Student: The site on this target, an HTH hxlR-type domain-containing protein from Bacteroidota, features a phenylalanine on a helix, with lysines and acidic residues around it. How does a nanobody fit there?

The target sequence is: MKTTISCPLHYTMSLIGTKWKPLVLFHLLDGPLRSGVLQKKVPEISNKMFTQTVRELEKDGLVARKVYPVVPPKVEYKLTSRGLSLKDILKGLDQWGENDLKQ

The starting nanobody is: QVQLQESGGGLVQAGGSLRLSCTYSGQTELINRLGWFRQAPGKERETVATIRVITKSTQYADAVKGRFTISRDNAKDTVYLEMNSLKPEDTAVYYCASSTGILPSFTPDNWGQGTQVTVSS

Modelled complex:
Amino acid sequence: MKTTISCPLHYTMSLIGTKWKPLVLFHLLDGPLRSGVLQKKVPEISNKMFTQTVRELEKDGLVARKVYPVVPPKVEYKLTSRGLSLKDILKGLDQWGENDLKQ
Amino acid sequence: QVQLQESGGGLVQAGGSLRLSCTYSGQTELINRLGWFRQAPGKERETVATIRVITKSTQYADAVKGRFTISRDNAKDTVYLEMNSLKPEDTAVYYCASSTGILPSFTPDNWGQGTQVTVSS
Repeated sequence: MKTTISCPLHYTMSLIGTKWKPLVLFHLLDGPLRSGVLQKKVPEISNKMFTQTVRELEKDGLVARKVYPVVPPKVEYKLTSRGLSLKDILKGLDQWGENDLKQ
Repeated sequence: QVQLQESGGGLVQAGGSLRLSCTYSGQTELINRLGWFRQAPGKERETVATIRVITKSTQYADAVKGRFTISRDNAKDTVYLEMNSLKPEDTAVYYCASSTGILPSFTPDNWGQGTQVTVSS
């Protein structure tokens, strides 16, 4: 019967509140990326953690996975409409970081 | 490695317009910033305009604000510089550049060969 969500921000963090999820979402803002390219955009992520991250984002409806019928198979990820709705939040986090790096 | 090729330079009358194009290729997926620089005879190369790939945030030198526009067509892997209201002091070789760096200062990793823009009075 019960949810443990304490506020709307807590709900947001339950969807994107890991080290890797906002980074993956951010790098998809410019359009679809091949799986290998997307992983390279997120330095130091392991193959296992990358796979888990995109799978969870897909399950939550933030990312869509597309497999092309070519040899070898081509896998791309893109943001869904729901994922794209986070655009201004993700850009805001990036802008805050850029300003703080300027110090 | 990223390859950059500029085009669209030439001779134009003061007050005229030009559009520069720069096509980039190679390991382009890691580019974070693209930009246009220029070097007039006897002067240091200077930043003209930059664009961040993901956010599309732009920056311009004071001398070109309101006259020049940088833009990117990600489908064509091309960055443009739309130059309007050209002045003789805009005469320079214009260079396209790219960077994989994350810092606010644009430190280019790769340069194009340059295209000459000459603005006659």

Tutor: All structures here are computed, and each effect on binding is a judgment from the modelled interface, with nothing measured. Numbering runs sequentially along each chain, not by an antibody scheme. The phenylalanine is the target's Phe26, and the binder's CDR2 lies against it. CDR1 reaches the target's Val37 and Lys41, and CDR3 its Glu98 and Lys102. Every mutation is in the binder, and each candidate is compared with the parent sequence, the best design so far.

Student: Should the combination of Leu30Tyr, Ile54Lys and Pro104Tyr be avoided?

Tutor: Yes, predicted binding drops. In the parent, Leu30 in CDR1 grazes the target's Lys41, Ile54 in CDR2 packs against its Phe26, His27 and Leu29, and Pro104 in CDR3 rests on its Glu98 and Lys102. The candidate has no reliable pose. A charge on that largely hydrophobic patch may be costly, but the mutations can't be judged separately.

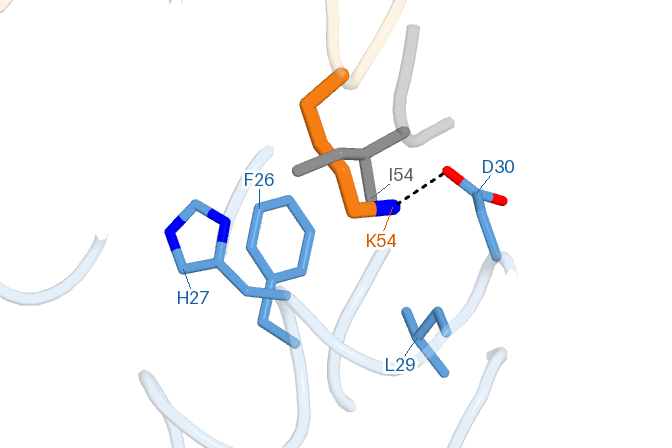
Ile54Lys near the target's Phe26, His27, Leu29 and Asp30, with the old side chain gray, the new one orange and target residues blue. In every panel, a dashed line is a polar contact in that particular model; the description keeps to bonds found in a majority of the models.

Student: With Leu30Asn, Ile31Leu and Pro104Ile, does the nanobody bind less or more avidly?

Tutor: Less avidly, by prediction. Ile31, like Leu30, only brushes the target's Lys41 in the parent, while Pro104 makes real packing contacts. The candidate's placement is uncertain, so there are no new contacts to explain the loss.

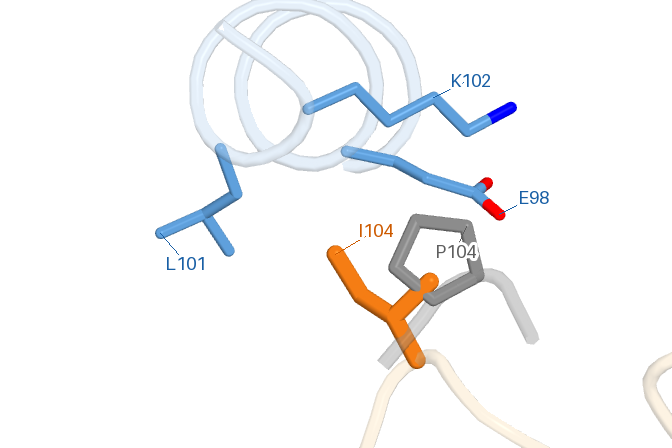
Pro104Ile beside the target's Glu98, Leu101 and Lys102.

Student: So if I introduce Thr55Ser, does binding go down?

Tutor: Yes, it is expected to drop. Thr55 in CDR2 packs on the target's Phe26 and Lys91, with a backbone hydrogen bond to Lys91. With serine, no convincing pose emerges. Serine keeps the hydroxyl but lacks the methyl group, which suggests that nonpolar bulk matters here.

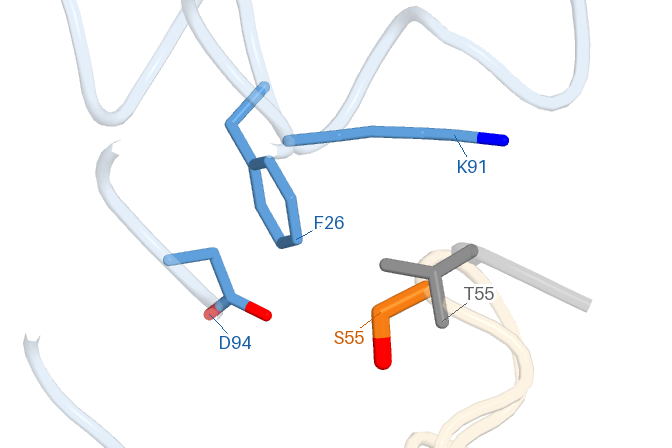
Thr55Ser with the target's Phe26, Lys91 and Asp94.

Student: True or false: Ile102Pro strengthens binding.

Tutor: False; predicted binding is essentially unchanged. Neither residue at this CDR3 position keeps a steady hold on the target. Elsewhere, Leu30 gains packing on the target's Lys40, while Thr55 loses its contacts with the target's Lys91 and Pro104 leaves the target's Lys102. The parent stays.

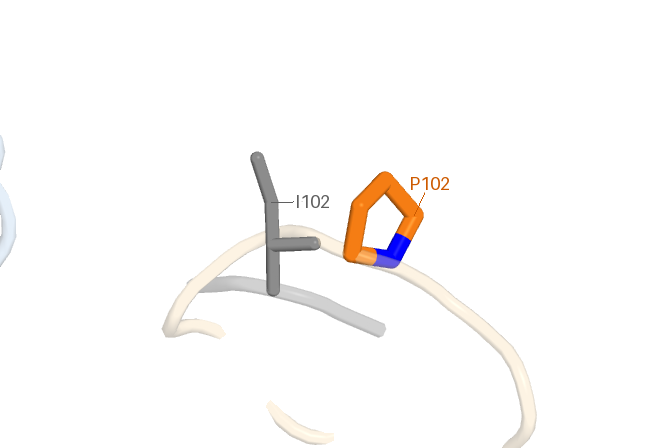
Ile102Pro, with no target residue close enough to draw.

Student: Do Leu30Val, Ile31His and Ile54Phe make this binder stickier?

Tutor: No, the prediction is far less sticky. The light CDR1 contacts with the target's Lys41 and the packing of Ile54 give way to an uncertain pose. Phenylalanine is hydrophobic too, but its ring may be too bulky beside the target's Phe26 and His27. The CDR1 mutations could equally be responsible.

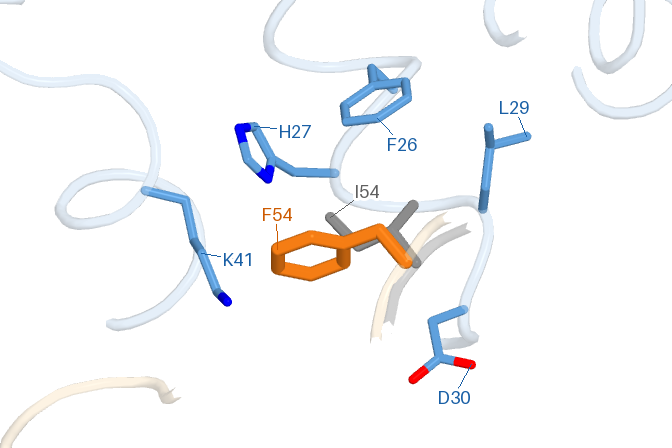
Ile54Phe laid onto the parent's pose, near the target's Phe26, His27, Leu29, Asp30 and Lys41.

Student: Say what Leu30Ile, Ile31Val and Arg52His do to the interaction.

Tutor: They loosen the modelled interaction. In the parent, Arg52 in CDR2 forms salt bridges with the target's Asp94 and Glu98; the candidate finds no dependable pose. Histidine is shorter and mostly uncharged, so it is a plausible cause, though the milder swaps beside the target's Lys41 may contribute.

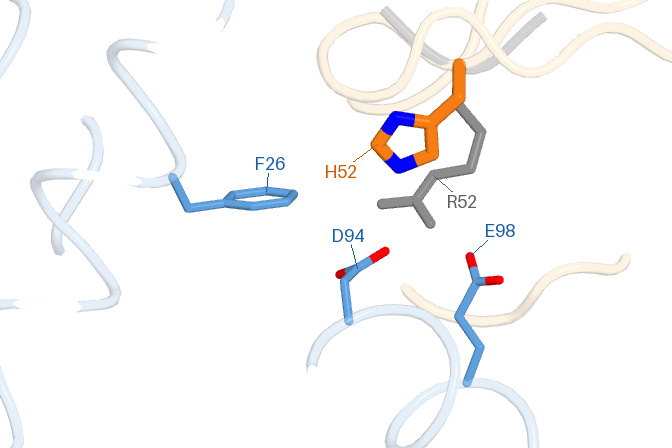
Arg52His with the target's Phe26, Asp94 and Glu98.

Student: Should I avoid combining Thr55Val, Ile102Pro and Pro104Tyr?

Tutor: No, this boosts predicted binding and becomes the parent sequence. Val55 keeps the packing on the target's Phe26 but gives up threonine's contacts with Lys91. Pro102 now rests on the target's Pro43. Tyr104 trades proline's contact with the target's Lys102 for Leu101, and hydrogen-bonds to Glu98 as well as packing on it.

Elsewhere, the Ile31 backbone bonds to the target's Lys41 and Ser57 to its Glu98, while the binder's Arg33 loses its salt bridge to Glu98. Valine's nonpolar branch and tyrosine's ring and hydroxyl seem suited to their surroundings, but the credit belongs to the set.

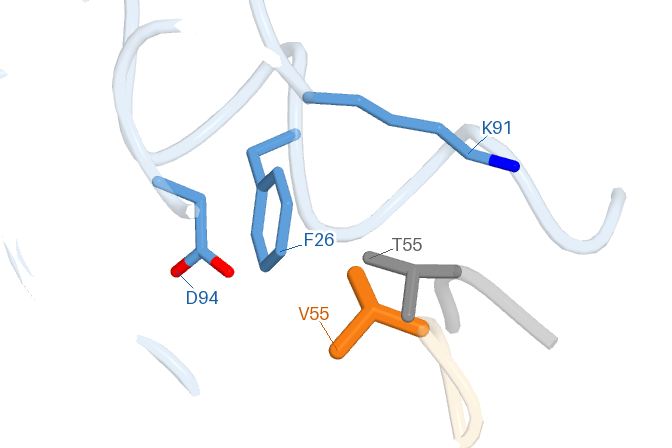
Thr55Val beside the target's Phe26, Lys91 and Asp94.

Student: Does the Gly101Ser variant bind less or more avidly than this parent?

Tutor: More avidly, in the prediction, so it is carried forward. Neither glycine nor serine at this CDR3 position contacts the target steadily, but the neighboring Pro102 gains packing on the target's Lys41. Serine allows fewer backbone conformations than glycine, so it may steady the loop.

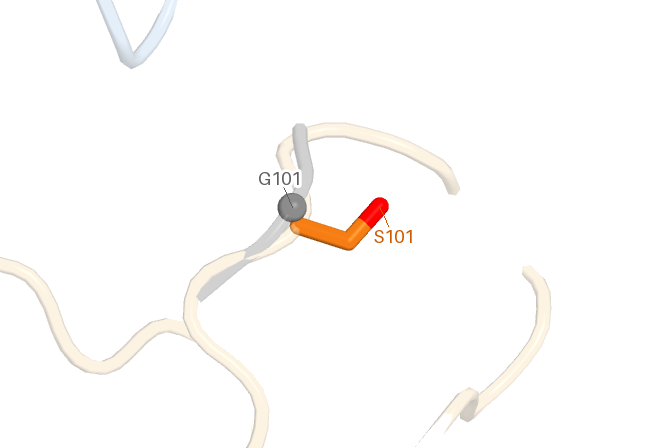
Gly101Ser, with no target residue within drawing range.

Student: If I introduce Asn32Leu, does binding go down?

Tutor: Yes, computed binding drops sharply. Asn32 in CDR1 hydrogen-bonds to the target's Lys41, whereas leucine can only pack against it. Ile31 and Pro102 also lose their contacts with that lysine, although Ile54 gains packing on the target's Leu29. The amide probably helps hold Lys41 where the other residues can reach it.

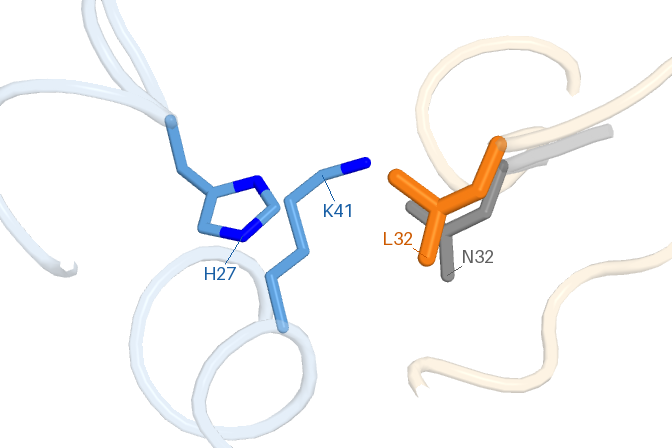
Asn32Leu with the target's His27 and Lys41.

Student: True or false: Gln59Ser strengthens binding.

Tutor: False; the prediction is much the same. Gln59 in CDR2 packs on the target's Lys102, and the shorter serine makes no lasting contact. Ile54 picks up packing on the target's Asp30. The glutamine's contact looks dispensable, but with no gain the parent stays.

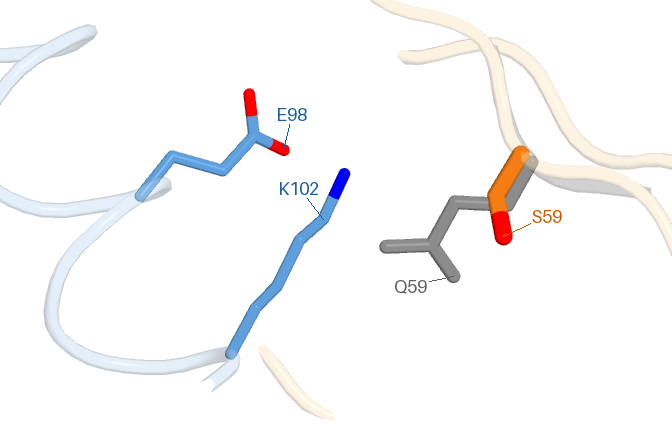
Gln59Ser near the target's Glu98 and Lys102.

Student: Is the binder stickier with Glu29Ile, Ile31Phe and Ile54Arg?

Tutor: No, it is predicted to be much less sticky. In the parent, Glu29 in CDR1 packs on the target's Val37, the backbones of Glu29 and Ile31 bond to its Lys41, and Ile54 covers its Phe26 and His27. The candidate can't be placed with confidence. Disturbing CDR1 and CDR2 together may be too much, and no single cause can be picked out.

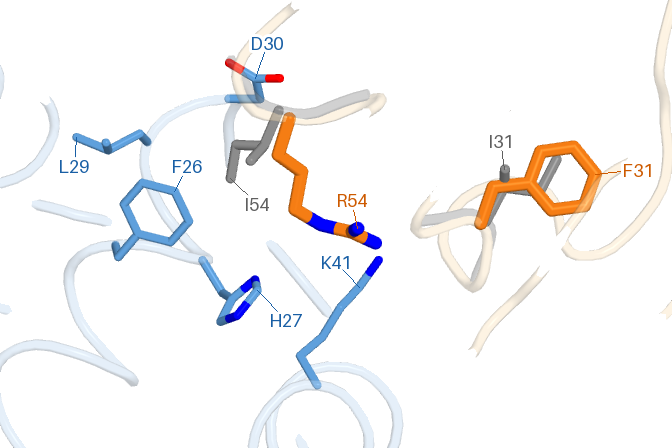
Ile54Arg and Ile31Phe laid onto the parent's pose, by the target's Phe26, His27, Leu29, Asp30 and Lys41.

Student: Say what Arg52Asn does to the interaction.

Tutor: It greatly loosens the predicted interaction. Arginine bridges the target's Asp94 and Glu98, and with asparagine no trustworthy pose remains. This mutation stands alone, so it is good evidence that the acidic pair needs a long, positive partner, which also fits the histidine candidate.

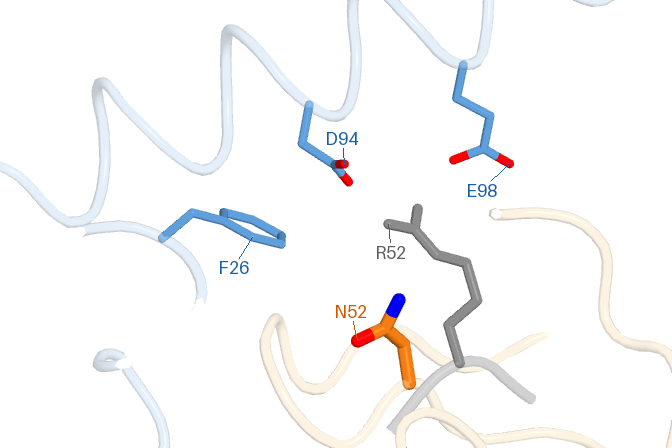
Arg52Asn facing the target's Phe26, Asp94 and Glu98.

Student: Should Pro102Thr be avoided?

Tutor: Not necessarily; it is neutral in the prediction. Threonine packs on the target's Lys41 and Pro43 just as proline does, so the ring itself seems unnecessary. The parent keeps proline.

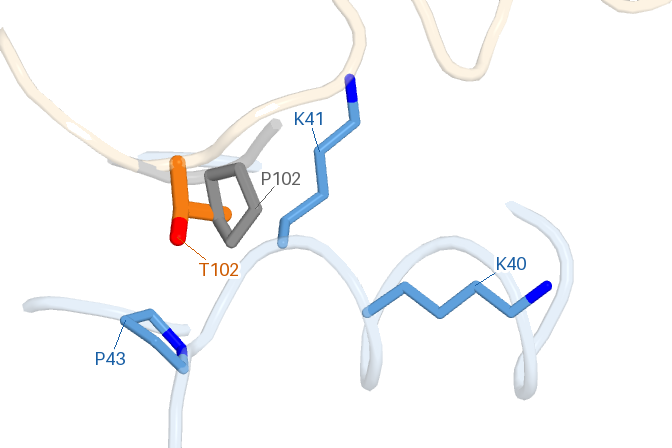
Pro102Thr beside the target's Lys40, Lys41 and Pro43.

Student: Does the Ser57Arg variant bind less or more avidly?

Tutor: About equally avidly, as modelled. Ser57 in CDR2 hydrogen-bonds to the target's Glu98. Arginine forms salt bridges with the target's Asp94 and Glu98, bonds to its Lys91 backbone, and both bonds to and packs on its Gln95. Ile54 gains the target's Leu29 and framework Arg72 pairs with its Asp30, while Pro102 loses its Lys41.

The added contacts bring no clear benefit, perhaps because Arg52 already serves those acids. Serine stays.

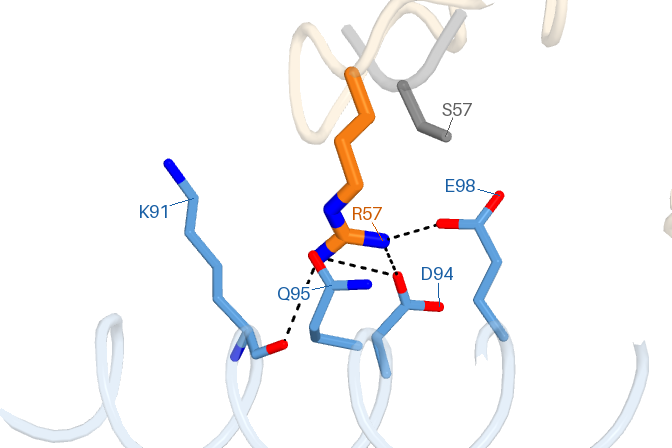
Ser57Arg among the target's Lys91, Asp94, Gln95 and Glu98.

Student: So if I introduce Leu30Val by itself, does binding go down?

Tutor: Yes, it is expected to fall steeply. In this parent, Leu30 packs on the target's Val37; valine instead makes a backbone hydrogen bond to the target's Lys41. Glu29 loses its hold on both those residues, and Ile31 loses its bond to Lys41.

New contacts from Ile54 to the target's Leu29, Gln59 to its Glu98 and Thr100 to its Lys41 don't compensate. Leucine's length and shape probably help seat CDR1. This mutation may also have contributed to the loss in the Ile54Phe candidate.

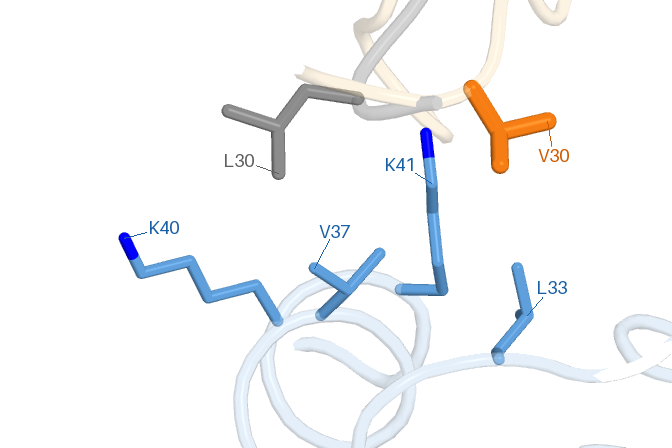
Leu30Val with the target's Leu33, Val37, Lys40 and Lys41.

Student: True or false: Leu30Tyr, Ile31Asp and Ile54Arg strengthen binding.

Tutor: False; predicted binding gets much weaker. The replaced residues contact the target's Val37, Lys41, and Phe26 and His27, respectively, and the candidate has no credible pose. Aspartate might seem a natural partner for Lys41, but Ile31 bonds through its backbone, so its side chain need not point at the charge. The individual effects remain unresolved.

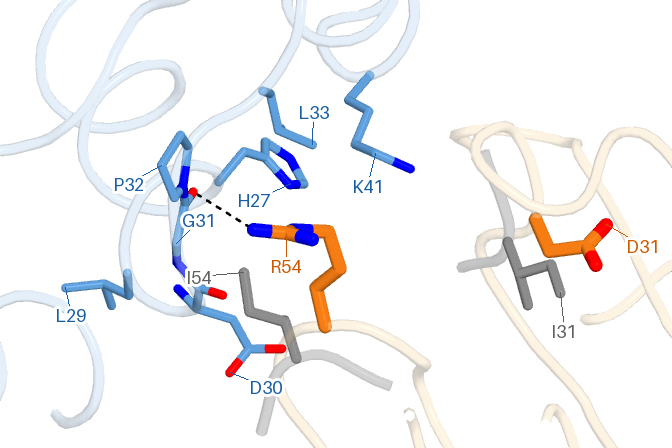
Ile54Arg and Ile31Asp near the target's His27, Leu29, Asp30, Leu33 and Lys41.

Student: Does Lys56Asp make this binder stickier?

Tutor: Yes, it is predicted to be stickier, and it becomes the parent sequence. Neither residue at this CDR2 position touches the target consistently. Nearby, Ile54 gains packing on the target's Leu29 and Asp30, plus a backbone hydrogen bond to Asp30. Aspartate may favor a better loop shape, or the charge reversal may ease repulsion from target lysines. The contacts don't tell us which.

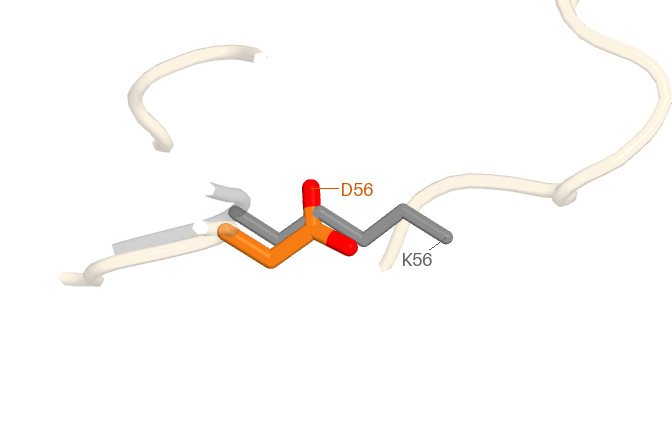
Lys56Asp, with no target residue near enough to show.

Student: Say what Ile31Asp, Arg52Glu and Val55Ser do to the interaction.

Tutor: They loosen it severely, by prediction, leaving no reliable pose. In the parent, these positions hold the target's Lys41, its Asp94 and Glu98, and its Phe26. Glutamate would face negative charges, and serine offers the aromatic ring little to pack against. Both ideas fit the earlier single mutations at these positions, though the shares here are unknown.

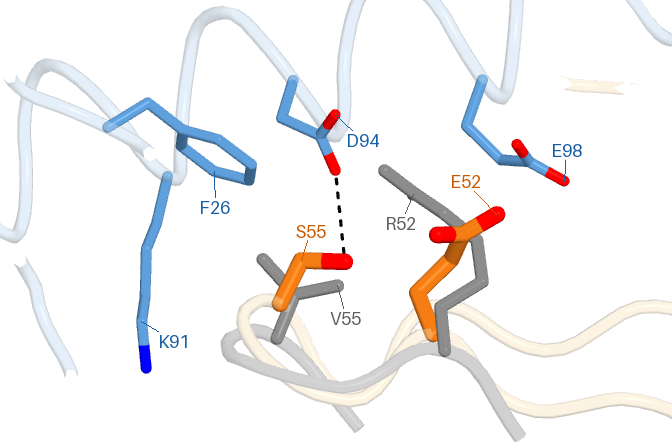
Val55Ser and Arg52Glu with the target's Phe26, Lys91, Asp94 and Glu98.

Student: Which design comes out best overall?

Tutor: The one carrying Thr55Val, Lys56Asp, Gly101Ser, Ile102Pro and Pro104Tyr. Its predicted binding is far better than the start's, and its interface is modelled with confidence.

Its sequence is: QVQLQESGGGLVQAGGSLRLSCTYSGQTELINRLGWFRQAPGKERETVATIRVIVDSTQYADAVKGRFTISRDNAKDTVYLEMNSLKPEDTAVYYCASSTSPLYSFTPDNWGQGTQVTVSS

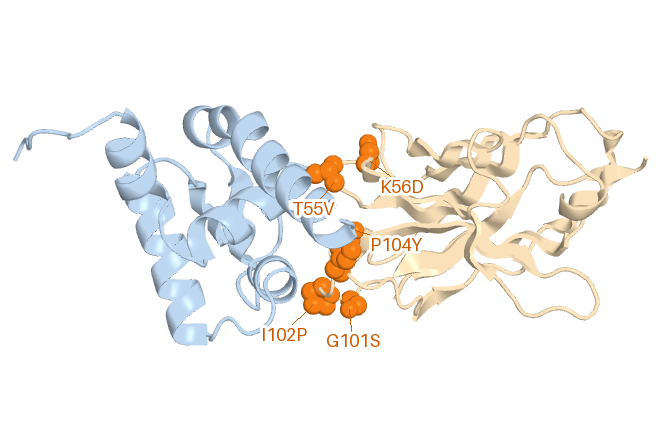
The whole final complex, with the target pale blue, the binder pale orange and side chains that differ from the start as orange spheres.

Student: What does this target want from a binder?

Tutor: The predictions favor branched, nonpolar side chains against the target's Phe26, supplied by Ile54 and Val55, and the long, positive Arg52 across its Asp94 and Glu98. In CDR1, they favor Leu30 on the target's Val37, with the Asn32 amide and the backbones of Glu29 and Ile31 bonding to its Lys41. In CDR3, Tyr104 fits against the target's Glu98 and Leu101, though its benefit is never isolated. Ser101 and Asp56 appear to help indirectly, and binder positions 57, 59 and 102 tolerate the alternatives tried.

They argue against removing the positive charge at binder position 52, shortening Leu30, making Asn32 hydrophobic or putting serine at 55. Charged or aromatic residues at 54 also look risky, though they appear only alongside other mutations.